The target was an S-protein homolog from Cuscuta sect. Cleistogrammica, possibly a single domain of the full protein. Its binding site was a surface of beta strands and adjoining loops, and the binder was a 76-residue minibinder.

Target sequence: MVSNVWHAILILAAIAIPSFAQTPTVTFTNRIVPDTPQPPDVKVSCLAAGGLSSPASFDLLPGRTEWFQPETMDAVYQCSVVWGRFFVAVKGFDGARDGRHAAVSWVLDKRGISVSYDRENWELVKQWHTKYALRMGFFSP

Starting binder: MELSLQEQAKVEGKKVTKALGLSEDQEKWLQNQLSQISDELLRKYGFPFEVGDYYLLVELQKSGRIKVTPVHKDDN

This is the structural model for those sequences.
Amino acid sequence: MVSNVWHAILILAAIAIPSFAQTPTVTFTNRIVPDTPQPPDVKVSCLAAGGLSSPASFDLLPGRTEWFQPETMDAVYQCSVVWGRFFVAVKGFDGARDGRHAAVSWVLDKRGISVSYDRENWELVKQWHTKYALRMGFFSP
Amino acid sequence: MELSLQEQAKVEGKKVTKALGLSEDQEKWLQNQLSQISDELLRKYGFPFEVGDYYLLVELQKSGRIKVTPVHKDDN
């Protein structure tokens, strides 16, 4: 008399884990206006400190946004950003700094790299460094 | 028998860290970071690593060889 008691539980696999593992979305947007002879694309590569996960890497054409999610909330990602002869390095994600936000948004423009947690308030974090230090090379024909 | 791009990066990294007088711990840290980078990534991307007062920019040259370029943090 228990034929209706059965239970087909197929839903468990659909639900549990994503809500516990979700970390902020980290975005990079290329807002460099190509008004110089330099290539306008920007190359971004982020490495997890301690080597516990795959790098997140992408090319950013002008106006493009790319993103990744850190694997853990306590992760630190060291991000390398190269724009022709210019580069910056930043902690693109730091769980202690960023973990309480839903998103970390980075923008690249002619000044350097800026961060926002709401895409309305922006802070310039670093100006571009150049591969061609003054001793090397802007003066060669 | 050719060195992979990752192995070239490790070799060039050791040359530069020694030339700059960086510590053994700093060299070991860089070597560990380079072990995380595949040849595919080295063909596509540059990697500035912060080590002491320098960025050590690891990138593939047009020649097909890996170069490690030190750039002092205060240089613009």

The target's strands supplied nonpolar side chains such as L47, V82, F87 and A89, alongside polar and charged ones such as K43, S57, S80 and K126. Its loops added G51, P55, H129 and K131. All structures and binding effects here were computed, not measured, and could be mistaken. Each trial mutated the baseline, the best binder so far, and was compared with it.

## Trial 1: Q36F and E59M

Binder Q36, in helix 2, lay against target G51, while binder E59, in strand 2, formed a salt bridge with target K131. Together, Q36F and E59M weakened predicted binding. The variant could not be placed reliably on the target. Removing the charge pair was a plausible cause, but the bulky new ring could also have contributed.

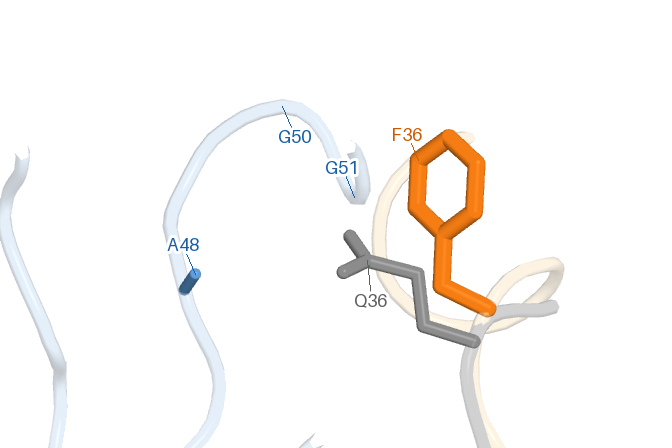
Q36F near target A48, G50 and G51, with the old side chain in gray, the new one in orange and the target's residues in blue. These views use one predicted model apiece and draw its polar contacts as dashes; the description keeps to bonds found in a majority of the models.

## Trial 2: Q36K and F47D

Q36K changed the neighbor of target G51, and F47D replaced a strand 1 ring that rested on target S45 and L47. The predicted consequence was much worse binding, with no dependable model of the complex. Aspartate is costly to strip of water against a leucine, which may explain the loss, although the two mutations were not separated.

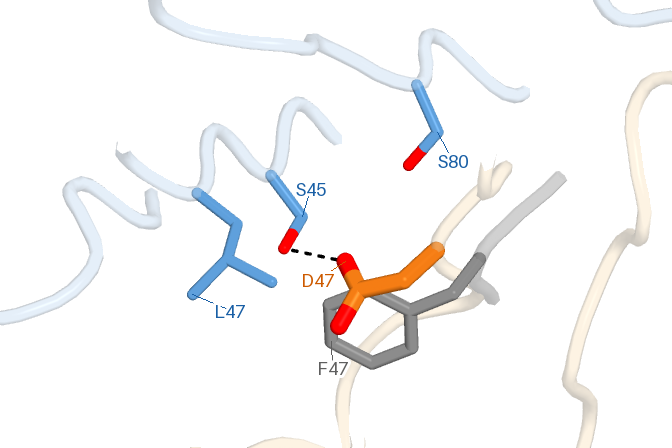
F47D beside target S45, L47 and S80.

## Trial 3: Y45F

Y45F removed the hydroxyl from a binder loop tyrosine that touched target K43, S45, S57 and F58 and hydrogen-bonded to the F58 backbone. It produced essentially unaltered binding in the model. The ring still met target K43 and S57, though binder F47 lost contact with target L47. The hydrogen bond apparently added little, perhaps because water could serve as an alternative partner.

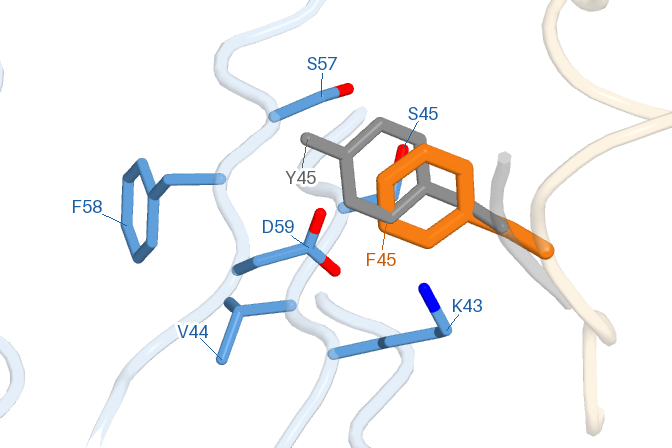
Y45F among target K43, S45, S57 and F58.

## Trial 4: N76Q

N76Q lengthened the binder's last residue, which only grazed target Q127 through T130. The predicted interaction was largely unaffected. Glutamine brushed target W128, H129, T130 and A133 just as lightly, suggesting that one loosely placed amide served as well as another.

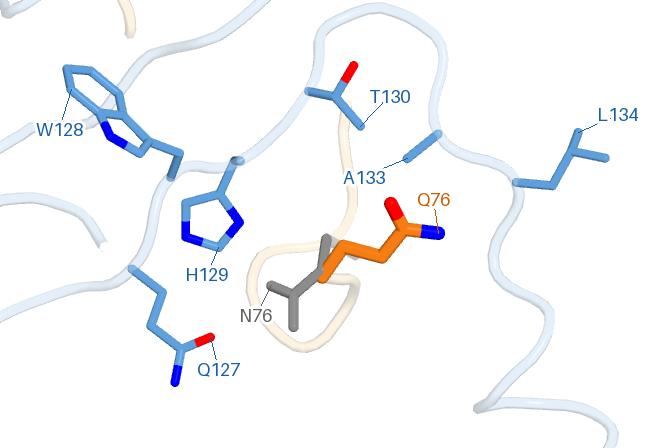
N76Q near target Q127, W128, H129 and T130.

## Trial 5: F47I

F47I exchanged the binder ring lying on target S45 and L47 for a smaller, branched side chain. It lowered predicted affinity and left the binding arrangement uncertain. Since isoleucine is also nonpolar, the position seemed to need the size or flat shape of phenylalanine, which the earlier aspartate had also lacked.

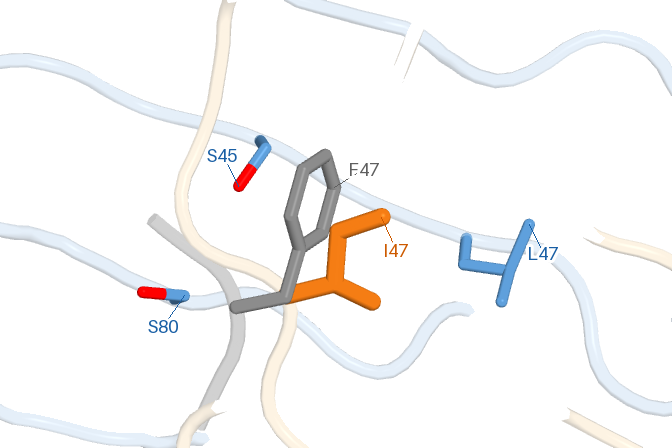
F47I beside target S45, L47 and S80.

## Trial 6: K44G

K44G removed a side chain from binder helix 3, at a position in only faint contact with target K43. Under this mutation, the modelled interface became neither clearly stronger nor weaker. Glycine kept the same marginal contact, so the lysine side chain had probably contributed little.

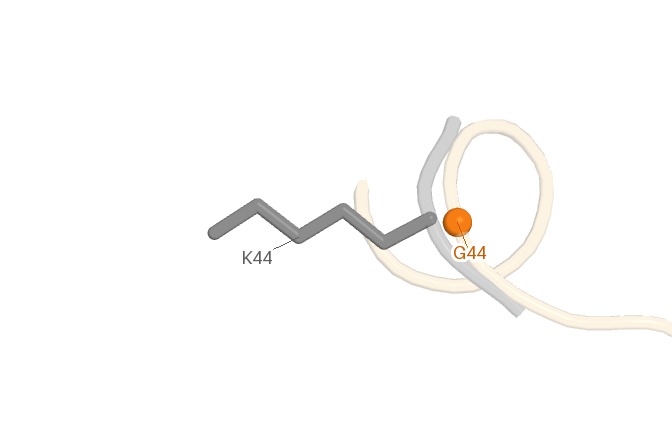
K44G, with no target residue close enough to be drawn.

## Trial 7: L41V

L41V shortened a binder helix 3 side chain that sat against target P55. The mutation weakened predicted binding, and no convincing bound arrangement emerged. Valine may have fallen short of the proline or, being less suited to helices, unsettled the binder itself.

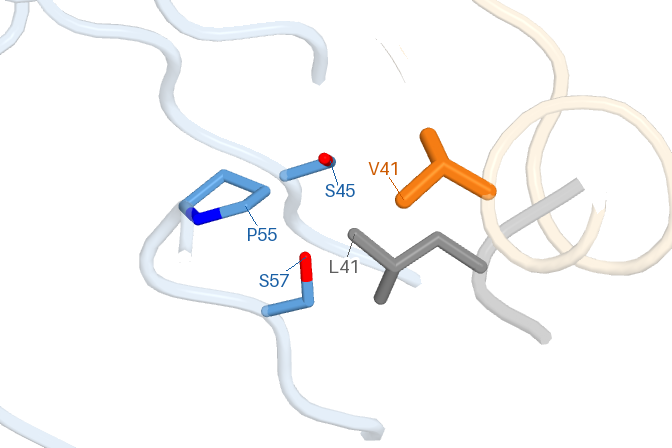
L41V near target S45, P55 and S57.

## Trial 8: G46Q and L57I

G46Q gave a side chain to a binder loop position that scarcely reached target S80 and V82. L57I reshaped a strand 2 residue that touched target K131. In consequence, predicted binding improved greatly, and both mutations entered the baseline.

Binder Q46 lay against target V82 and hydrogen-bonded to target K131, while binder I57 contacted target F87 as well as K131. Elsewhere, binder W29 met target Q78, binder Y45 hydrogen-bonded to target D59, and binder P48 traded target A89 for V82. Binder E59 lost its packing against target K131 but kept the salt bridge. Fuller coverage of the target's V82 and F87 patch was a likely reason for the gain, though this trial alone could not divide the credit.

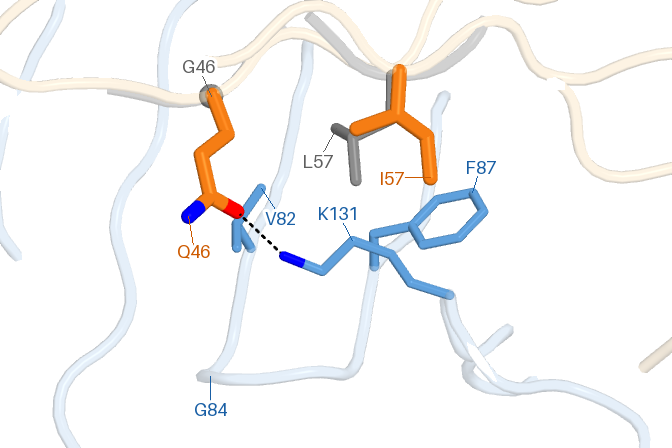
G46Q and L57I around target V82, F87 and K131.

## Trial 9: E50F and N76R

In the new baseline, binder E50 in strand 1 formed a salt bridge with target K126, and binder N76 touched and hydrogen-bonded to target H129. With E50F and N76R, the predicted interaction suffered.

Binder F50 found no steady partner. Binder R76 hydrogen-bonded to target Q127, H129 and T130, and binder D75 gained a backbone bond with target H129, while the backbone bond between binder K44 and target K43 disappeared. The new bonds at the chain end may have been too weak to repay the lost salt bridge, but neither mutation was tested alone.

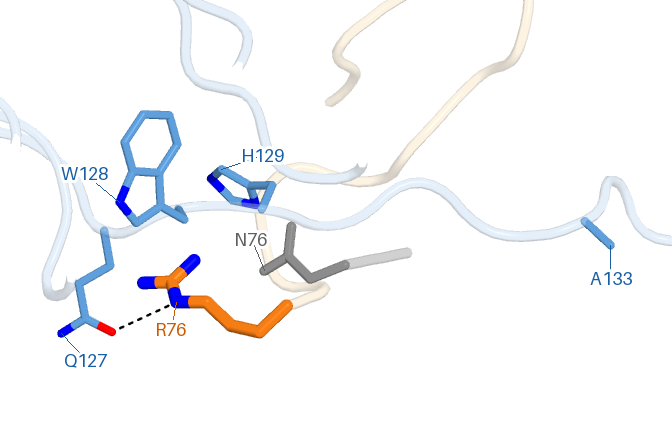
N76R near target Q127, W128 and H129.

## Trial 10: F49L

F49L replaced the second ring of binder strand 1 that rested on target L47. It produced weaker predicted binding. Leucine no longer reached L47 and merely skimmed target S80, and binder W29 lost contact with target Q78. As at binder position 47, a smaller nonpolar side chain seemed unable to cover the same surface.

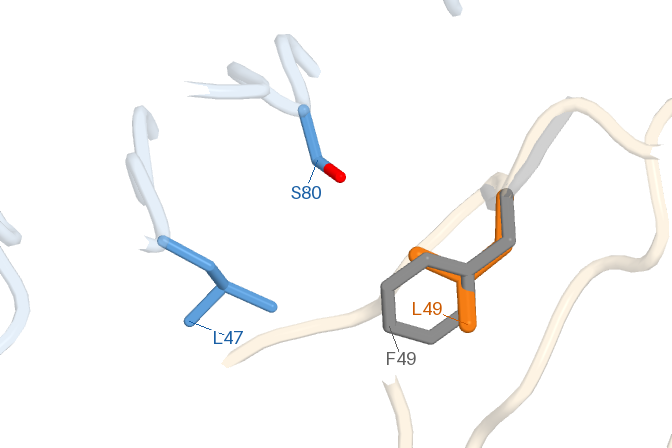
F49L beside target L47 and S80.

## Trial 11: Q46A

Q46A trimmed the binder loop glutamine that touched target V82 and hydrogen-bonded to target K131. This lowered predicted affinity. Alanine made only glancing contacts with target S80, V82 and K131, and binder K44 lost its backbone bond with target K43. Because I57 remained in the binder, the result showed that glutamine made a modelled contribution of its own, probably through its reach.

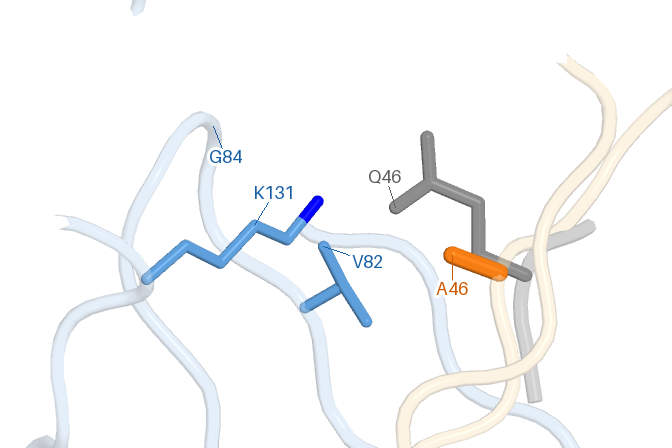
Q46A near target V82, G84 and K131.

## Trial 12: Q46K and E50D

Q46K replaced the same partner of target V82 and K131, while E50D shortened the binder acid paired with target K126. Under these mutations, the modelled interface became much weaker. Binder K46 still touched target V82 but made no hydrogen bond to K131, and binder D50 kept its salt bridge. Repulsion between the new lysine and target K131 was a reasonable suspect, although the shorter acid could have shared the blame.

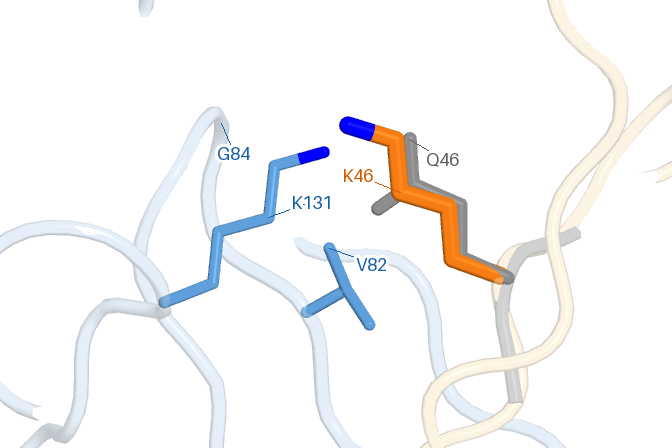
Q46K near target V82, G84 and K131.

## Trial 13: P48A

P48A replaced a proline in binder strand 1 that lay on target S80, V82 and F87. The mutation improved predicted binding and joined G46Q and L57I in the baseline.

Alanine kept the contact with target F87 and formed a backbone hydrogen bond with target S80. It no longer packed against target V82, and binder Y55 lost a hydrogen bond to target H129. Proline lacks an amide hydrogen and restricts backbone geometry, so replacing it probably freed the strand to make a bond worth more than those losses.

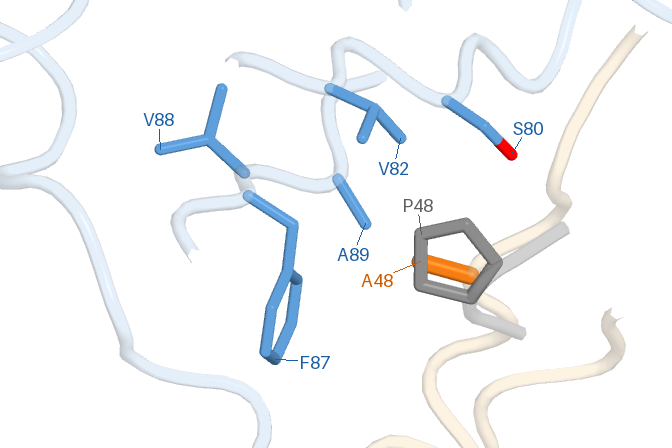
P48A among target S80, V82, F87 and A89.

## Trial 14: I57D and N76Y

I57D put a charge where binder strand 2 met target F87 and K131, and N76Y enlarged the terminal residue, by then only brushing target H129 and T130. The predicted consequence was far worse binding, and the complex could not be modelled with confidence. Aspartate might have paired with the target lysine, but it suits neither a strand nor burial against a phenyl ring. That made I57D the likelier cause, without excluding N76Y.

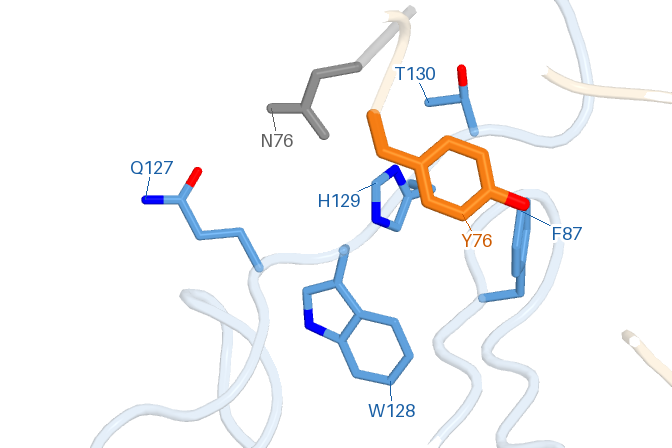
N76Y laid onto the earlier design's pose, near target F87, Q127, H129 and T130.

## Trial 15: Y45F

Y45F was tried on the current baseline, where the binder tyrosine touched target K43, S57 and F58 and hydrogen-bonded to target D59. It again produced little change in predicted binding. Phenylalanine retained the packing without the hydrogen bond, suggesting that the ring did most of the work.

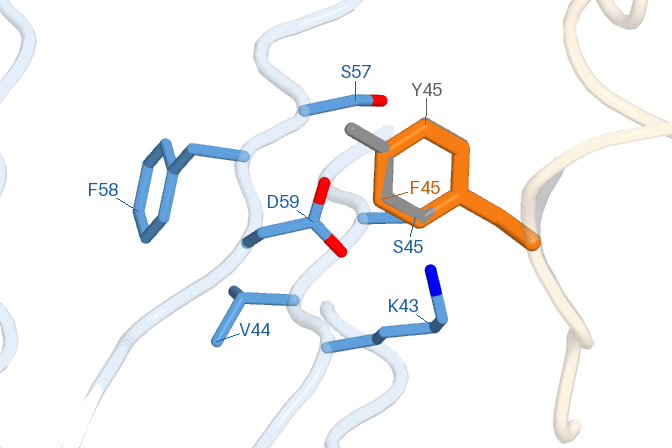
Y45F among target K43, S57, F58 and D59.

## Trial 16: Y45F and T69S

Y45F, removing the hydroxyl bonded to target D59, was combined with T69S at a binder strand 3 position that lightly touched target K131. The predicted interaction was essentially unaffected. Binder F45 stayed against target K43, S57 and F58, and binder S69 had no lasting contact. Neither the tyrosine hydroxyl nor the threonine methyl appeared important.

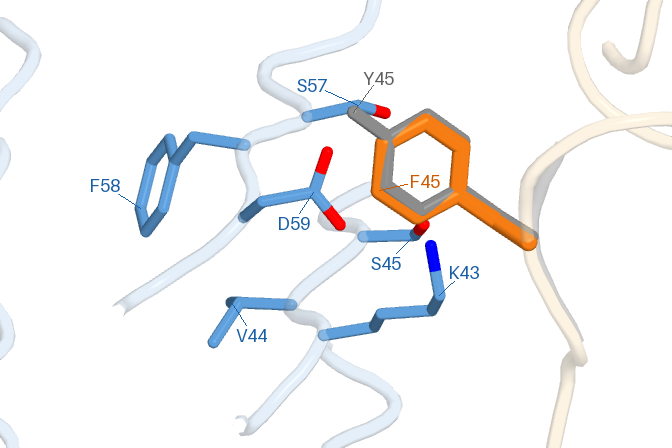
Y45F beside target K43, S57, F58 and D59.

## Trial 17: Q36N

Q36N shortened the binder helix 2 amide next to target G51. It kept predicted affinity about the same. Asparagine still reached that glycine, so this contact seemed to tolerate either length.

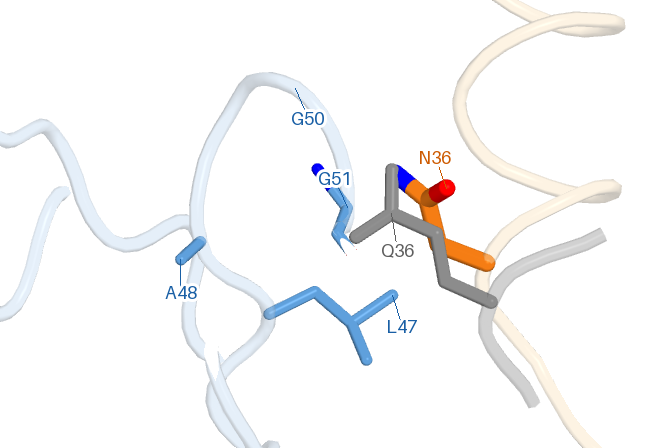
Q36N near target L47, A48, G50 and G51.

## Trial 18: Y45E

Y45E substituted an acid for the binder tyrosine that lay across target K43, S57 and F58 and bonded to D59. Under this mutation, the modelled interface became weaker.

Glutamate formed a salt bridge with target K43 and a hydrogen bond with target S57, but sat near the negative charge of target D59. Binder Y55 regained its bond to target H129, while binder K44 lost its backbone bond with target K43 and binder E59 its salt bridge with target K131. Repulsion and lost ring packing probably outweighed the new polar contacts.

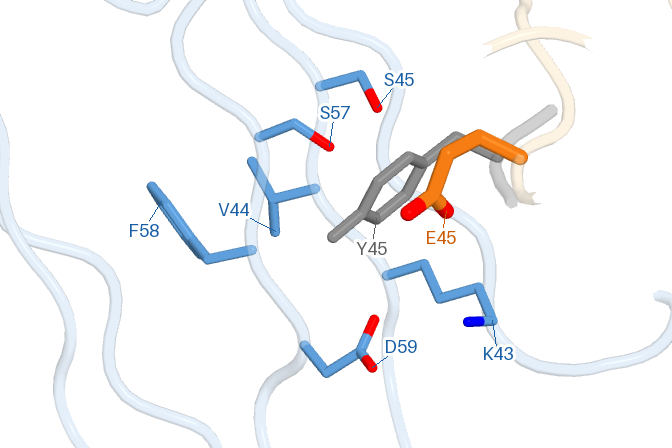
Y45E among target K43, S57, F58 and D59.

## What the target favored

The best design carried G46Q, P48A and L57I, and was predicted to bind far better than the starting binder.

Final binder: MELSLQEQAKVEGKKVTKALGLSEDQEKWLQNQLSQISDELLRKYQFAFEVGDYYLIVELQKSGRIKVTPVHKDDN

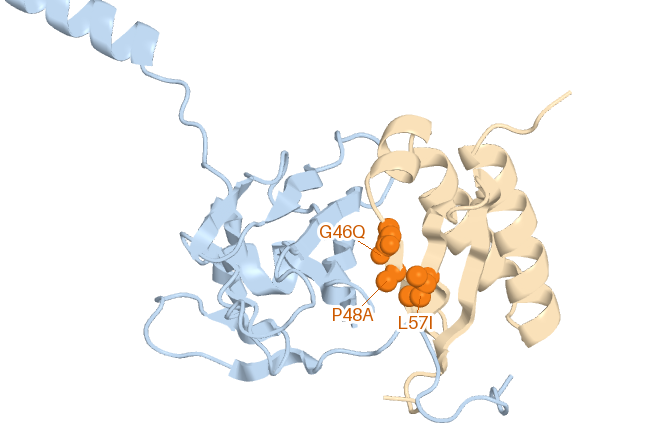
The final complex, with the target in pale blue, the binder in pale orange and the side chains changed by G46Q, P48A and L57I as orange spheres.

The predictions favored an interface built around binder positions 45 to 49. Position 45 suited an aromatic ring, with or without a hydroxyl, and positions 47 and 49 suited phenylalanines over target L47. Position 46 did best with glutamine, long and uncharged, against target V82, although its hydrogen bond to target K131 was absent from the final model. At position 48, alanine permitted a backbone bond with target S80.

Around this core, the models favored binder L41 against target P55 and a nonpolar residue at binder position 57 against target F87. Binder Y55 and V71 also covered that ring but were never varied. Salt bridges from binder E50 and E59 to target K126 and K131, respectively, appeared worth keeping, though those acids were changed only in double mutants. Binder positions 36, 44, 69 and 76 each tolerated a substitution without clear benefit.

The predictions argued against shrinking the nonpolar side chains at binder positions 41, 47 and 49, keeping proline at 48, or placing an acid at 45. With less certainty, they also disfavored acids at 47 and 57, and a positive charge at 46 near target K131.